The nanobody in this study covers a patch where the two ends of its target, an AAA family ATPase from Alcanivorax, lie close together. The surface takes in the start of the chain, several strands and the final helix, mixing hydrophobic side chains with charges and exposed backbone.

Target sequence: MAELYAFAGLPGVGKTTLAIALAQRTGATYLRVDAVEQGLRNTCGLAIHAEGYELAAYMATDCLKQGLSVICDSCNTVAASRVGWQQAADAAGAACINIEVICSDAEEHRRRVVARTSSLPGLIVPTWSAVQAREYETWSVPVIRIDTAGRPAQACSEELFANLGV

Starting nanobody: QVQLQESGGGLVQAGGSLRLSCAVSGSILEVGDMGWYRQAPGKQREFVASISKTGNADYRDSVKGRFTISRDNAKNTVYLQMNSLKPEDTAVYYCNALIRLYSGGGRLGFYWGQGTQVTVSS

In silico complex, binder last:
Amino acid sequence: MAELYAFAGLPGVGKTTLAIALAQRTGATYLRVDAVEQGLRNTCGLAIHAEGYELAAYMATDCLKQGLSVICDSCNTVAASRVGWQQAADAAGAACINIEVICSDAEEHRRRVVARTSSLPGLIVPTWSAVQAREYETWSVPVIRIDTAGRPAQACSEELFANLGV
Amino acid sequence: QVQLQESGGGLVQAGGSLRLSCAVSGSILEVGDMGWYRQAPGKQREFVASISKTGNADYRDSVKGRFTISRDNAKNTVYLQMNSLKPEDTAVYYCNALIRLYSGGGRLGFYWGQGTQVTVSS
Repeated sequence: MAELYAFAGLPGVGKTTLAIALAQRTGATYLRVDAVEQGLRNTCGLAIHAEGYELAAYMATDCLKQGLSVICDSCNTVAASRVGWQQAADAAGAACINIEVICSDAEEHRRRVVARTSSLPGLIVPTWSAVQAREYETWSVPVIRIDTAGRPAQACSEELFANLGV
Repeated sequence: QVQLQESGGGLVQAGGSLRLSCAVSGSILEVGDMGWYRQAPGKQREFVASISKTGNADYRDSVKGRFTISRDNAKNTVYLQMNSLKPEDTAVYYCNALIRLYSGGGRLGFYWGQGTQVTVSS
């Protein structure tokens, strides 16, 4: 049965590392909303609002209908995007599994944000103050929570795999 | 076919303690994350505590230090020890678990119990 794995987390918490580890472990299709958005900017000159999420959700549904599990890597900090991922899974009759990644040590989180660079051509990484200002809504639905503070990536991914039974 | 069966609810005086338990049974392959949510009349269901398969726990701020979540992986059972109970803890408490079913090609999803009433009187 194909699943949609909807990741959520502020920049710098380790979300992308875990999302990629899950993709490698399961063979699920990896969709990074930042990559979709940057691709639209680079190729179409488009001022991005919701188009990255909308396009990624469209592609996710299509993959799920073909029996391919999908990993949606985005910040996913507000109800609107979370509902969008649920709707994409529902349209394919697939489960949507929410995965929240946090870093509860604020100084460790700050160091990660400050040290970040991007592998995506043209993408501007956020400043620490921009990350701190980011709207982050509380979860109203069940979510797997992984705290990366003080933990190596392998320990976090093993916890995630155990919780998912993969 | 999956069932989550809560037990241990009831009426208790403020300052008292209760221990909730929830056993998962049925045609299950794996049980992942397990936890507790609660809902007071007229309010939205809210997170209380969760525990990963590897034993990492998380808590709502208002219950930290008073509530302890634990699990027995061999019995697929989660527990919530609730100490220093307050009238605002009064709610129906729901067990929740991430379960991979044996059937349905290994379908993965979150499942809920029917709830157990906890009432804390002053």

Residues are numbered sequentially along each chain, with no antibody scheme. All structures here are modeled, so every effect on binding is a prediction, not a measurement. Each round makes several swaps in the best nanobody so far, called the template.

## Round 1

What happens with alanine in place of Gly32, phenylalanine in place of Leu98 and lysine in place of Arg107? Gly32 grazes the target's Asn163, while Leu98 and Arg107, both in CDR3, rest on its Ile144 and Met1.

The variant underperforms badly in silico, and the start remains the template. No reliable binding pose emerges. The ring may be too bulky beside Ile144, though any of the swaps could be responsible.

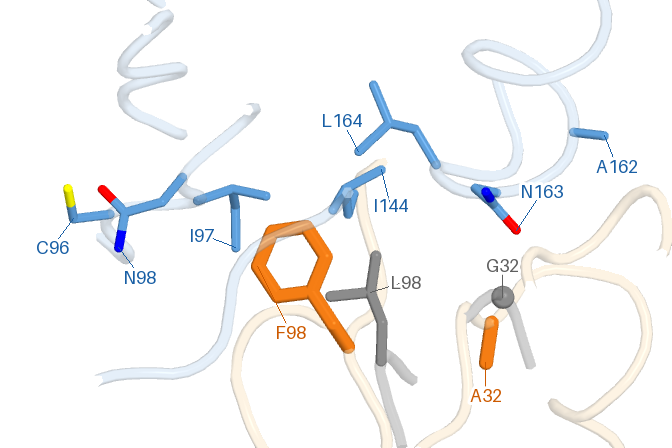
Phe98 and Ala32 overlaid on the earlier pose near target Ile144 and Asn163, with old side chains gray, new ones orange and target residues blue. Here and below, any dashes link polar atoms that lie close in one sampled model; the text goes by what most predictions agree on, which may be fewer bonds.

## Round 2

How does the nanobody respond to proline in place of Asp58, leucine in place of Arg100 and aspartate in place of Phe110? Asp58 and Arg100 form salt bridges with the target's Arg145 and Glu3. Arg100 also hydrogen-bonds to its Leu164 backbone, and Phe110 covers its Pro142.

This design also underperforms by a wide margin and is dropped. Its placement is uncertain, plausibly because two charge pairs disappear while a carboxylate replaces a hydrophobic contact.

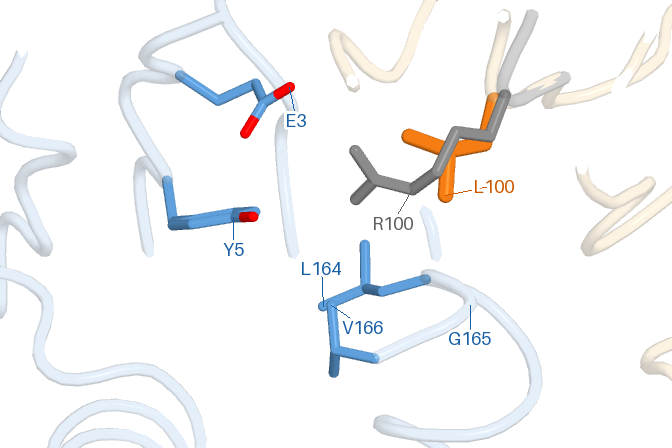
Leu100 overlaid on the earlier pose near target Glu3, Tyr5 and Leu164.

## Round 3

What comes of isoleucine in place of Glu30 in CDR1 and phenylalanine in place of Lys53 in CDR2? Glu30 touches the target's Gly165. Lys53 leans on its Ala162 and makes a backbone hydrogen bond to its Asn163.

The pair outperforms the start in silico and becomes the template. Phe53 keeps both interactions, while Ile30 finds no lasting partner. The contacts do not explain the gain.

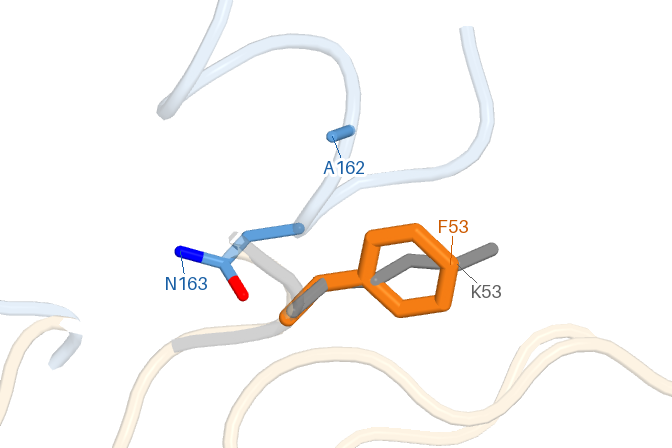
Phenylalanine in place of Lys53, beside target Ala162 and Asn163.

## Round 4

What about threonine in place of Phe53, serine in place of Asn56 and arginine in place of Phe110? The old residues meet the target's Ala162 and Asn163, hydrogen-bond to its Glu159, and cover its Pro142, respectively.

In silico, the variant underperforms, so the template stays. Thr53 preserves the backbone bond and Arg110 still reaches Pro142, but Ser56 only brushes Glu159. Losing that hydrogen bond may matter, as may putting a charge against proline.

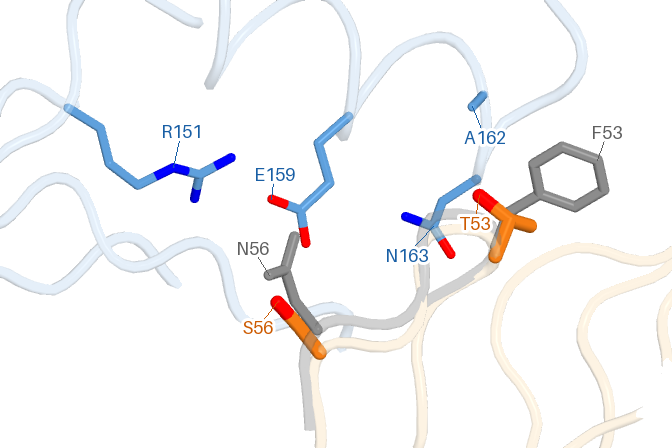
Thr53 and Ser56 near target Glu159, Ala162 and Asn163.

## Round 5

Where do tyrosine in place of Asp58, leucine in place of Gly106 and proline in place of Gly109 lead? Asp58 pairs with the target's Arg145. Gly106 skims its Met1 and Glu3, and Gly109 its Ile97.

They underperform heavily and are discarded. Tyr58 lies against Arg145 without a salt bridge, and Leu106 has no stable contact. Pro109 meets the target's Ala95 and Ile97, but the neighboring Leu108 loses Glu3 and Ile97. Replacing two flexible glycines may reshape CDR3.

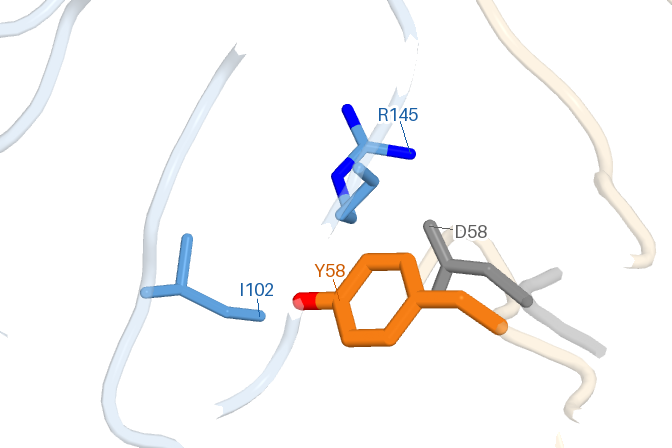
Tyrosine in place of Asp58, near target Arg145 and Ile102.

## Round 6

How does CDR3 fare with valine in place of Leu98, tryptophan in place of Gly105 and phenylalanine in place of Leu108? The leucines sit on the target's Ile144 and on its Glu3 and Ile97, respectively, while Gly105 lightly touches its Met1.

The design falls far short in silico, leaving the template unchanged. The model cannot settle on a pose. All three replacements are hydrophobic, which suggests that shape matters too.

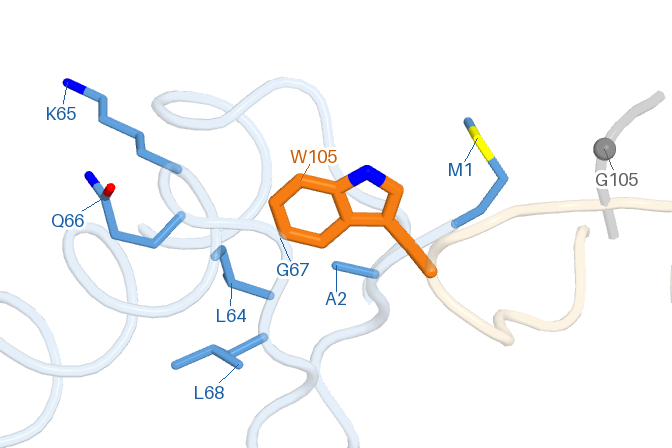
Trp105 overlaid on the earlier pose near target Met1, Ala2 and Lys65.

## Round 7

What follows from leucine in place of Asn96, lysine in place of Gly105 and tyrosine in place of Arg107? Asn96 grazes the target's Pro142, and the other two border its Met1, Arg107 more closely.

This set underperforms the template and is left behind. Leu96 packs against Pro142, Lys105 makes a backbone hydrogen bond with Met1, and Tyr107 keeps that partner. These reasonable-looking contacts leave the decline unexplained.

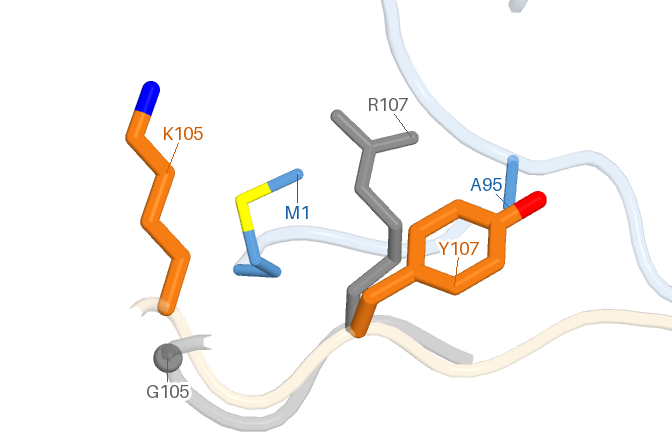
Tyr107 and Lys105 near target Met1 and Ala95.

## Round 8

What is the effect of glutamine in place of Asp58, valine in place of Leu108 and leucine in place of Phe110? The old residues engage the target's Arg145, its Glu3 and Ile97, and its Pro142, respectively.

Large underperformance in silico rules this variant out. It has no dependable pose. Removing a charge and shrinking two hydrophobic side chains may together cost too much.

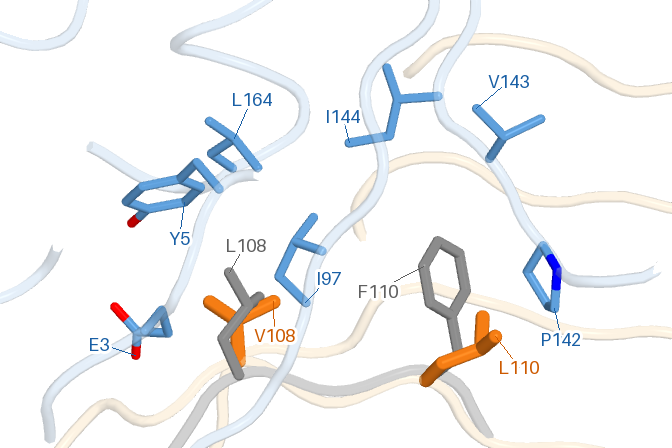
Val108 and Leu110 overlaid on the earlier pose near target Glu3, Ile97 and Pro142.

## Round 9

What changes with arginine in place of Phe53, arginine in place of Asn56 and tyrosine in place of Phe110? Phe53 meets the target's Ala162 and Asn163, Asn56 hydrogen-bonds to its Glu159, and Phe110 rests on its Pro142.

The trio outperforms the template in silico and replaces it. Arg53 and Tyr110 retain the old contacts. Arg56 forms a salt bridge with Glu159, which may outweigh both its closeness to the target's positive Arg151 and the loss of the binder's Ser52 bond to Glu159.

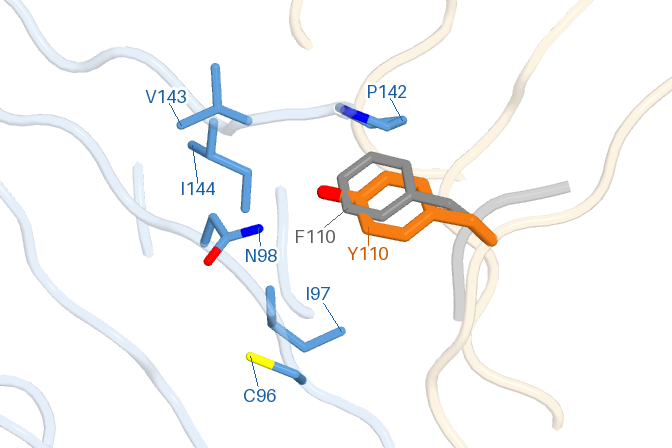
Tyrosine in place of Phe110, near target Pro142, Val143 and Ile144.

## Round 10

How do tyrosine in place of Ile30 and proline in place of Gly106 compare? Ile30 now skims the target's Ala162 and Gly165, and Gly106 its Glu3.

They underperform, and neither is kept. Tyr30 hydrogen-bonds to the Ala162 backbone and lies against the target's Leu164 and Gly165, while Pro106 merely brushes its Met1. Meanwhile, the binder's Arg100 loses the target's Tyr5 and Gly165, and the binder's Tyr102 loses its Gly165 bond. The new contacts may come at CDR3's expense.

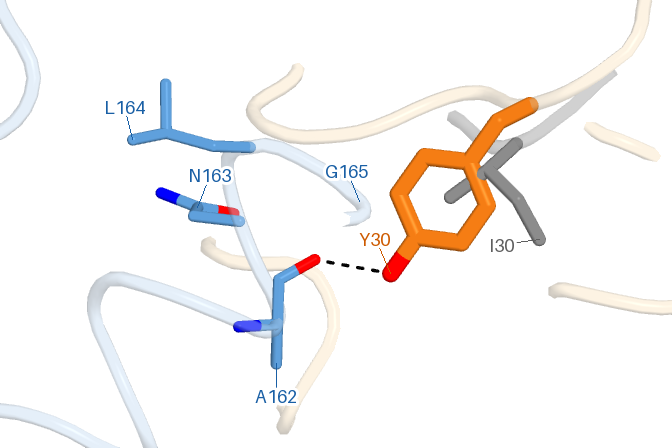
Tyrosine in place of Ile30, near target Ala162, Leu164 and Gly165.

## Round 11

What happens with alanine in place of Ser52, serine in place of Asp58 and alanine in place of Gly104? Ser52 lightly touches the target's Glu159 and Asn163, Asp58 pairs with its Arg145, and Gly104 grazes its Met1.

In silico the result is about level, so the template stands. Ala52 packs against Glu159, Ala104 remains peripheral, and Ser58 gives up the salt bridge. That bridge appears dispensable here, perhaps offset by a new bond from the binder's Thr54 to Glu159.

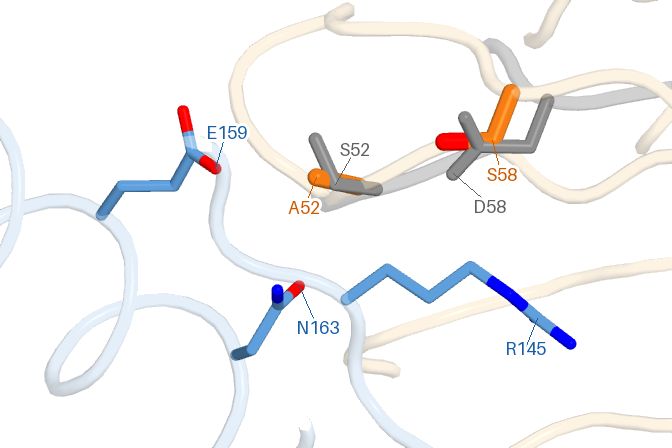
Ala52 and Ser58 near target Arg145, Glu159 and Asn163.

## Round 12

What about tyrosine in place of Ile30 together with leucine in place of Asp33? Ile30 skims the target's Ala162 and Gly165, while Asp33 bonds to its Asn163 through both backbone and side chain.

The variant roughly matches the template and is not adopted. Leu33 keeps the backbone bond and reaches the target's Ile144. Tyr30 repeats its round 10 contacts, with the same CDR3 losses, so gains and costs may cancel.

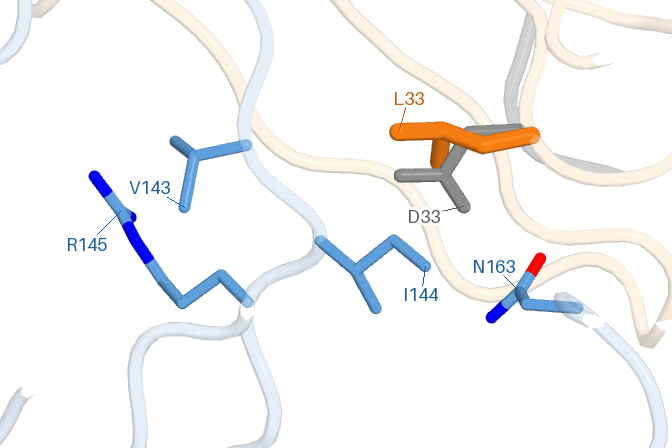
Leucine in place of Asp33, near target Ile144 and Asn163.

## Round 13

Where do glutamine in place of Leu98, aspartate in place of Gly104 and valine in place of Tyr110 take the design? Leu98 and Tyr110 cover the target's Ile144 and Pro142, and Gly104 brushes its Met1.

It underperforms severely in silico and is set aside. No convincing pose is found. A polar amide and a short valine probably cover this hydrophobic patch poorly.

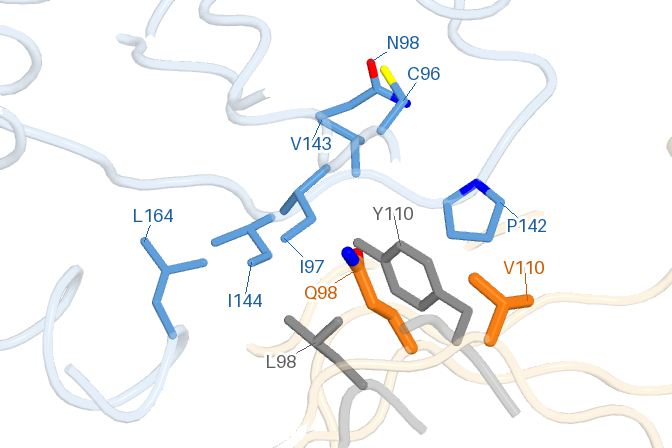
Val110 and Gln98 overlaid on the earlier pose near target Ile97, Pro142 and Ile144.

## Round 14

What comes of serine in place of Ile28, leucine in place of Asp33 and valine in place of Thr54? Ile28 has no regular partner, Asp33 bonds to the target's Asn163, and Thr54 grazes its Glu159 and Ala162.

This combination outperforms the template in silico and takes over. Leu33 again reaches the target's Ile144 while keeping the backbone bond. Val54 packs against Glu159, the binder's Ser52 regains its bond there, and Ser28 makes no lasting contact. Better hydrophobic coverage is a plausible cause, though no swap is tested alone.

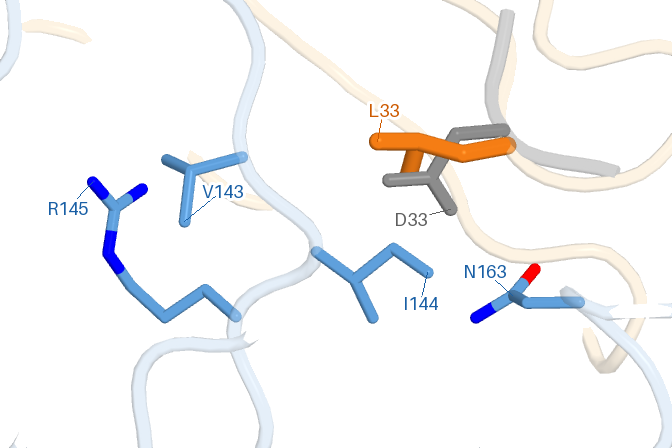
Leucine in place of Asp33, with target Val143, Ile144, Arg145 and Asn163.

## Round 15

How does the template respond to glutamine in place of Leu33, arginine in place of Gly105 and phenylalanine in place of Tyr110? Leu33 meets the target's Ile144 and Asn163, Gly105 bonds backbone to backbone with its Met1, and Tyr110 covers its Pro142.

Performance in silico barely moves, and the template is retained. Gln33 trades Ile144 packing for hydrogen bonds to the target's Val143 and Arg145 backbone, apparently a fair exchange. The bonds to Asn163 and Met1 survive, and Phe110 covers Pro142 and Val143.

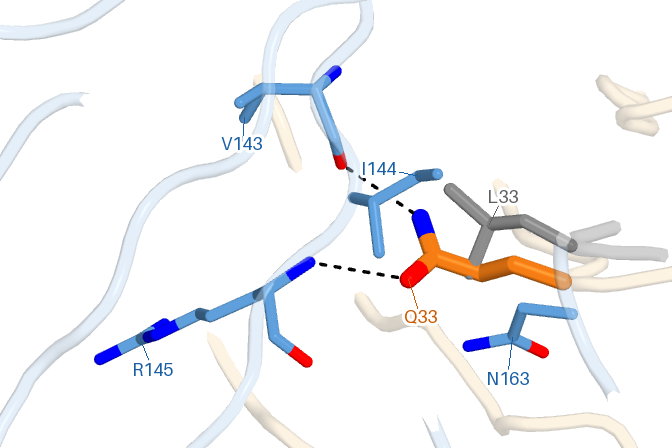
Glutamine in place of Leu33, near target Val143, Arg145 and Asn163.

## Round 16

What follows from glutamine in place of Leu33, histidine in place of Ser52 and tyrosine in place of Leu108? Leu33 meets the target's Ile144 and Asn163, Ser52 bonds to its Glu159, and Leu108 rests on its Glu3 and Ile97.

The variant underperforms sharply and is dropped. All three keep those partners and add hydrogen bonds to the target's backbone, although the binder's Arg107 loses the target's Met1. Gln33 was tolerated in round 15, so the bulkier His52 or Tyr108 may be responsible, but the contacts give little explanation.

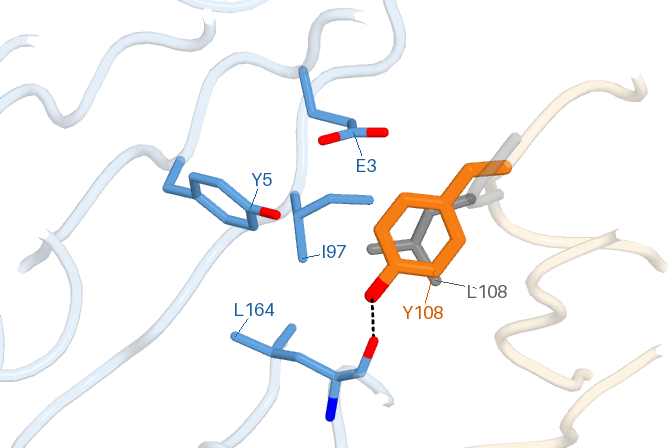
Tyrosine in place of Leu108, near target Glu3, Ile97 and Leu164.

## What this target favors

The best design comes from round 14 and far outperforms the start in silico, with a confidently predicted interface. It carries Ser28, Ile30, Leu33, Arg53, Val54, Arg56 and Tyr110.

Final nanobody: QVQLQESGGGLVQAGGSLRLSCAVSGSSLIVGLMGWYRQAPGKQREFVASISRVGRADYRDSVKGRFTISRDNAKNTVYLQMNSLKPEDTAVYYCNALIRLYSGGGRLGYYWGQGTQVTVSS

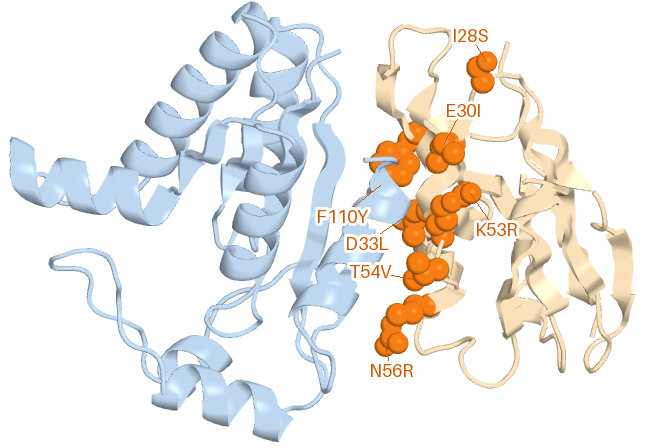
The final complex, with the target pale blue, the binder pale orange and side chains that differ from the start as orange spheres.

The predictions favor hydrophobic cover for the target's Ile97, Pro142 and Ile144: leucines at binder positions 98 and 108, and phenylalanine or tyrosine at 110, supported by framework Tyr37 and Trp112. Position 33 accepts leucine for packing or glutamine for hydrogen bonding.

Around that core, the favored design sets Arg100 against the target's Glu3, and Arg56, Ser52 and Val54 against its Glu159. Binder positions 33 and 53 hold the target's Asn163 through their backbones, and 105 does the same with Met1, which likely explains why these bonds survive different side chains.

The models argue against replacing either CDR3 leucine, removing the ring at 110 or substituting Gly106. Every such variant underperforms, though always with other swaps present. Extra contacts alone are no sign of better predicted binding, especially when existing CDR3 contacts are lost.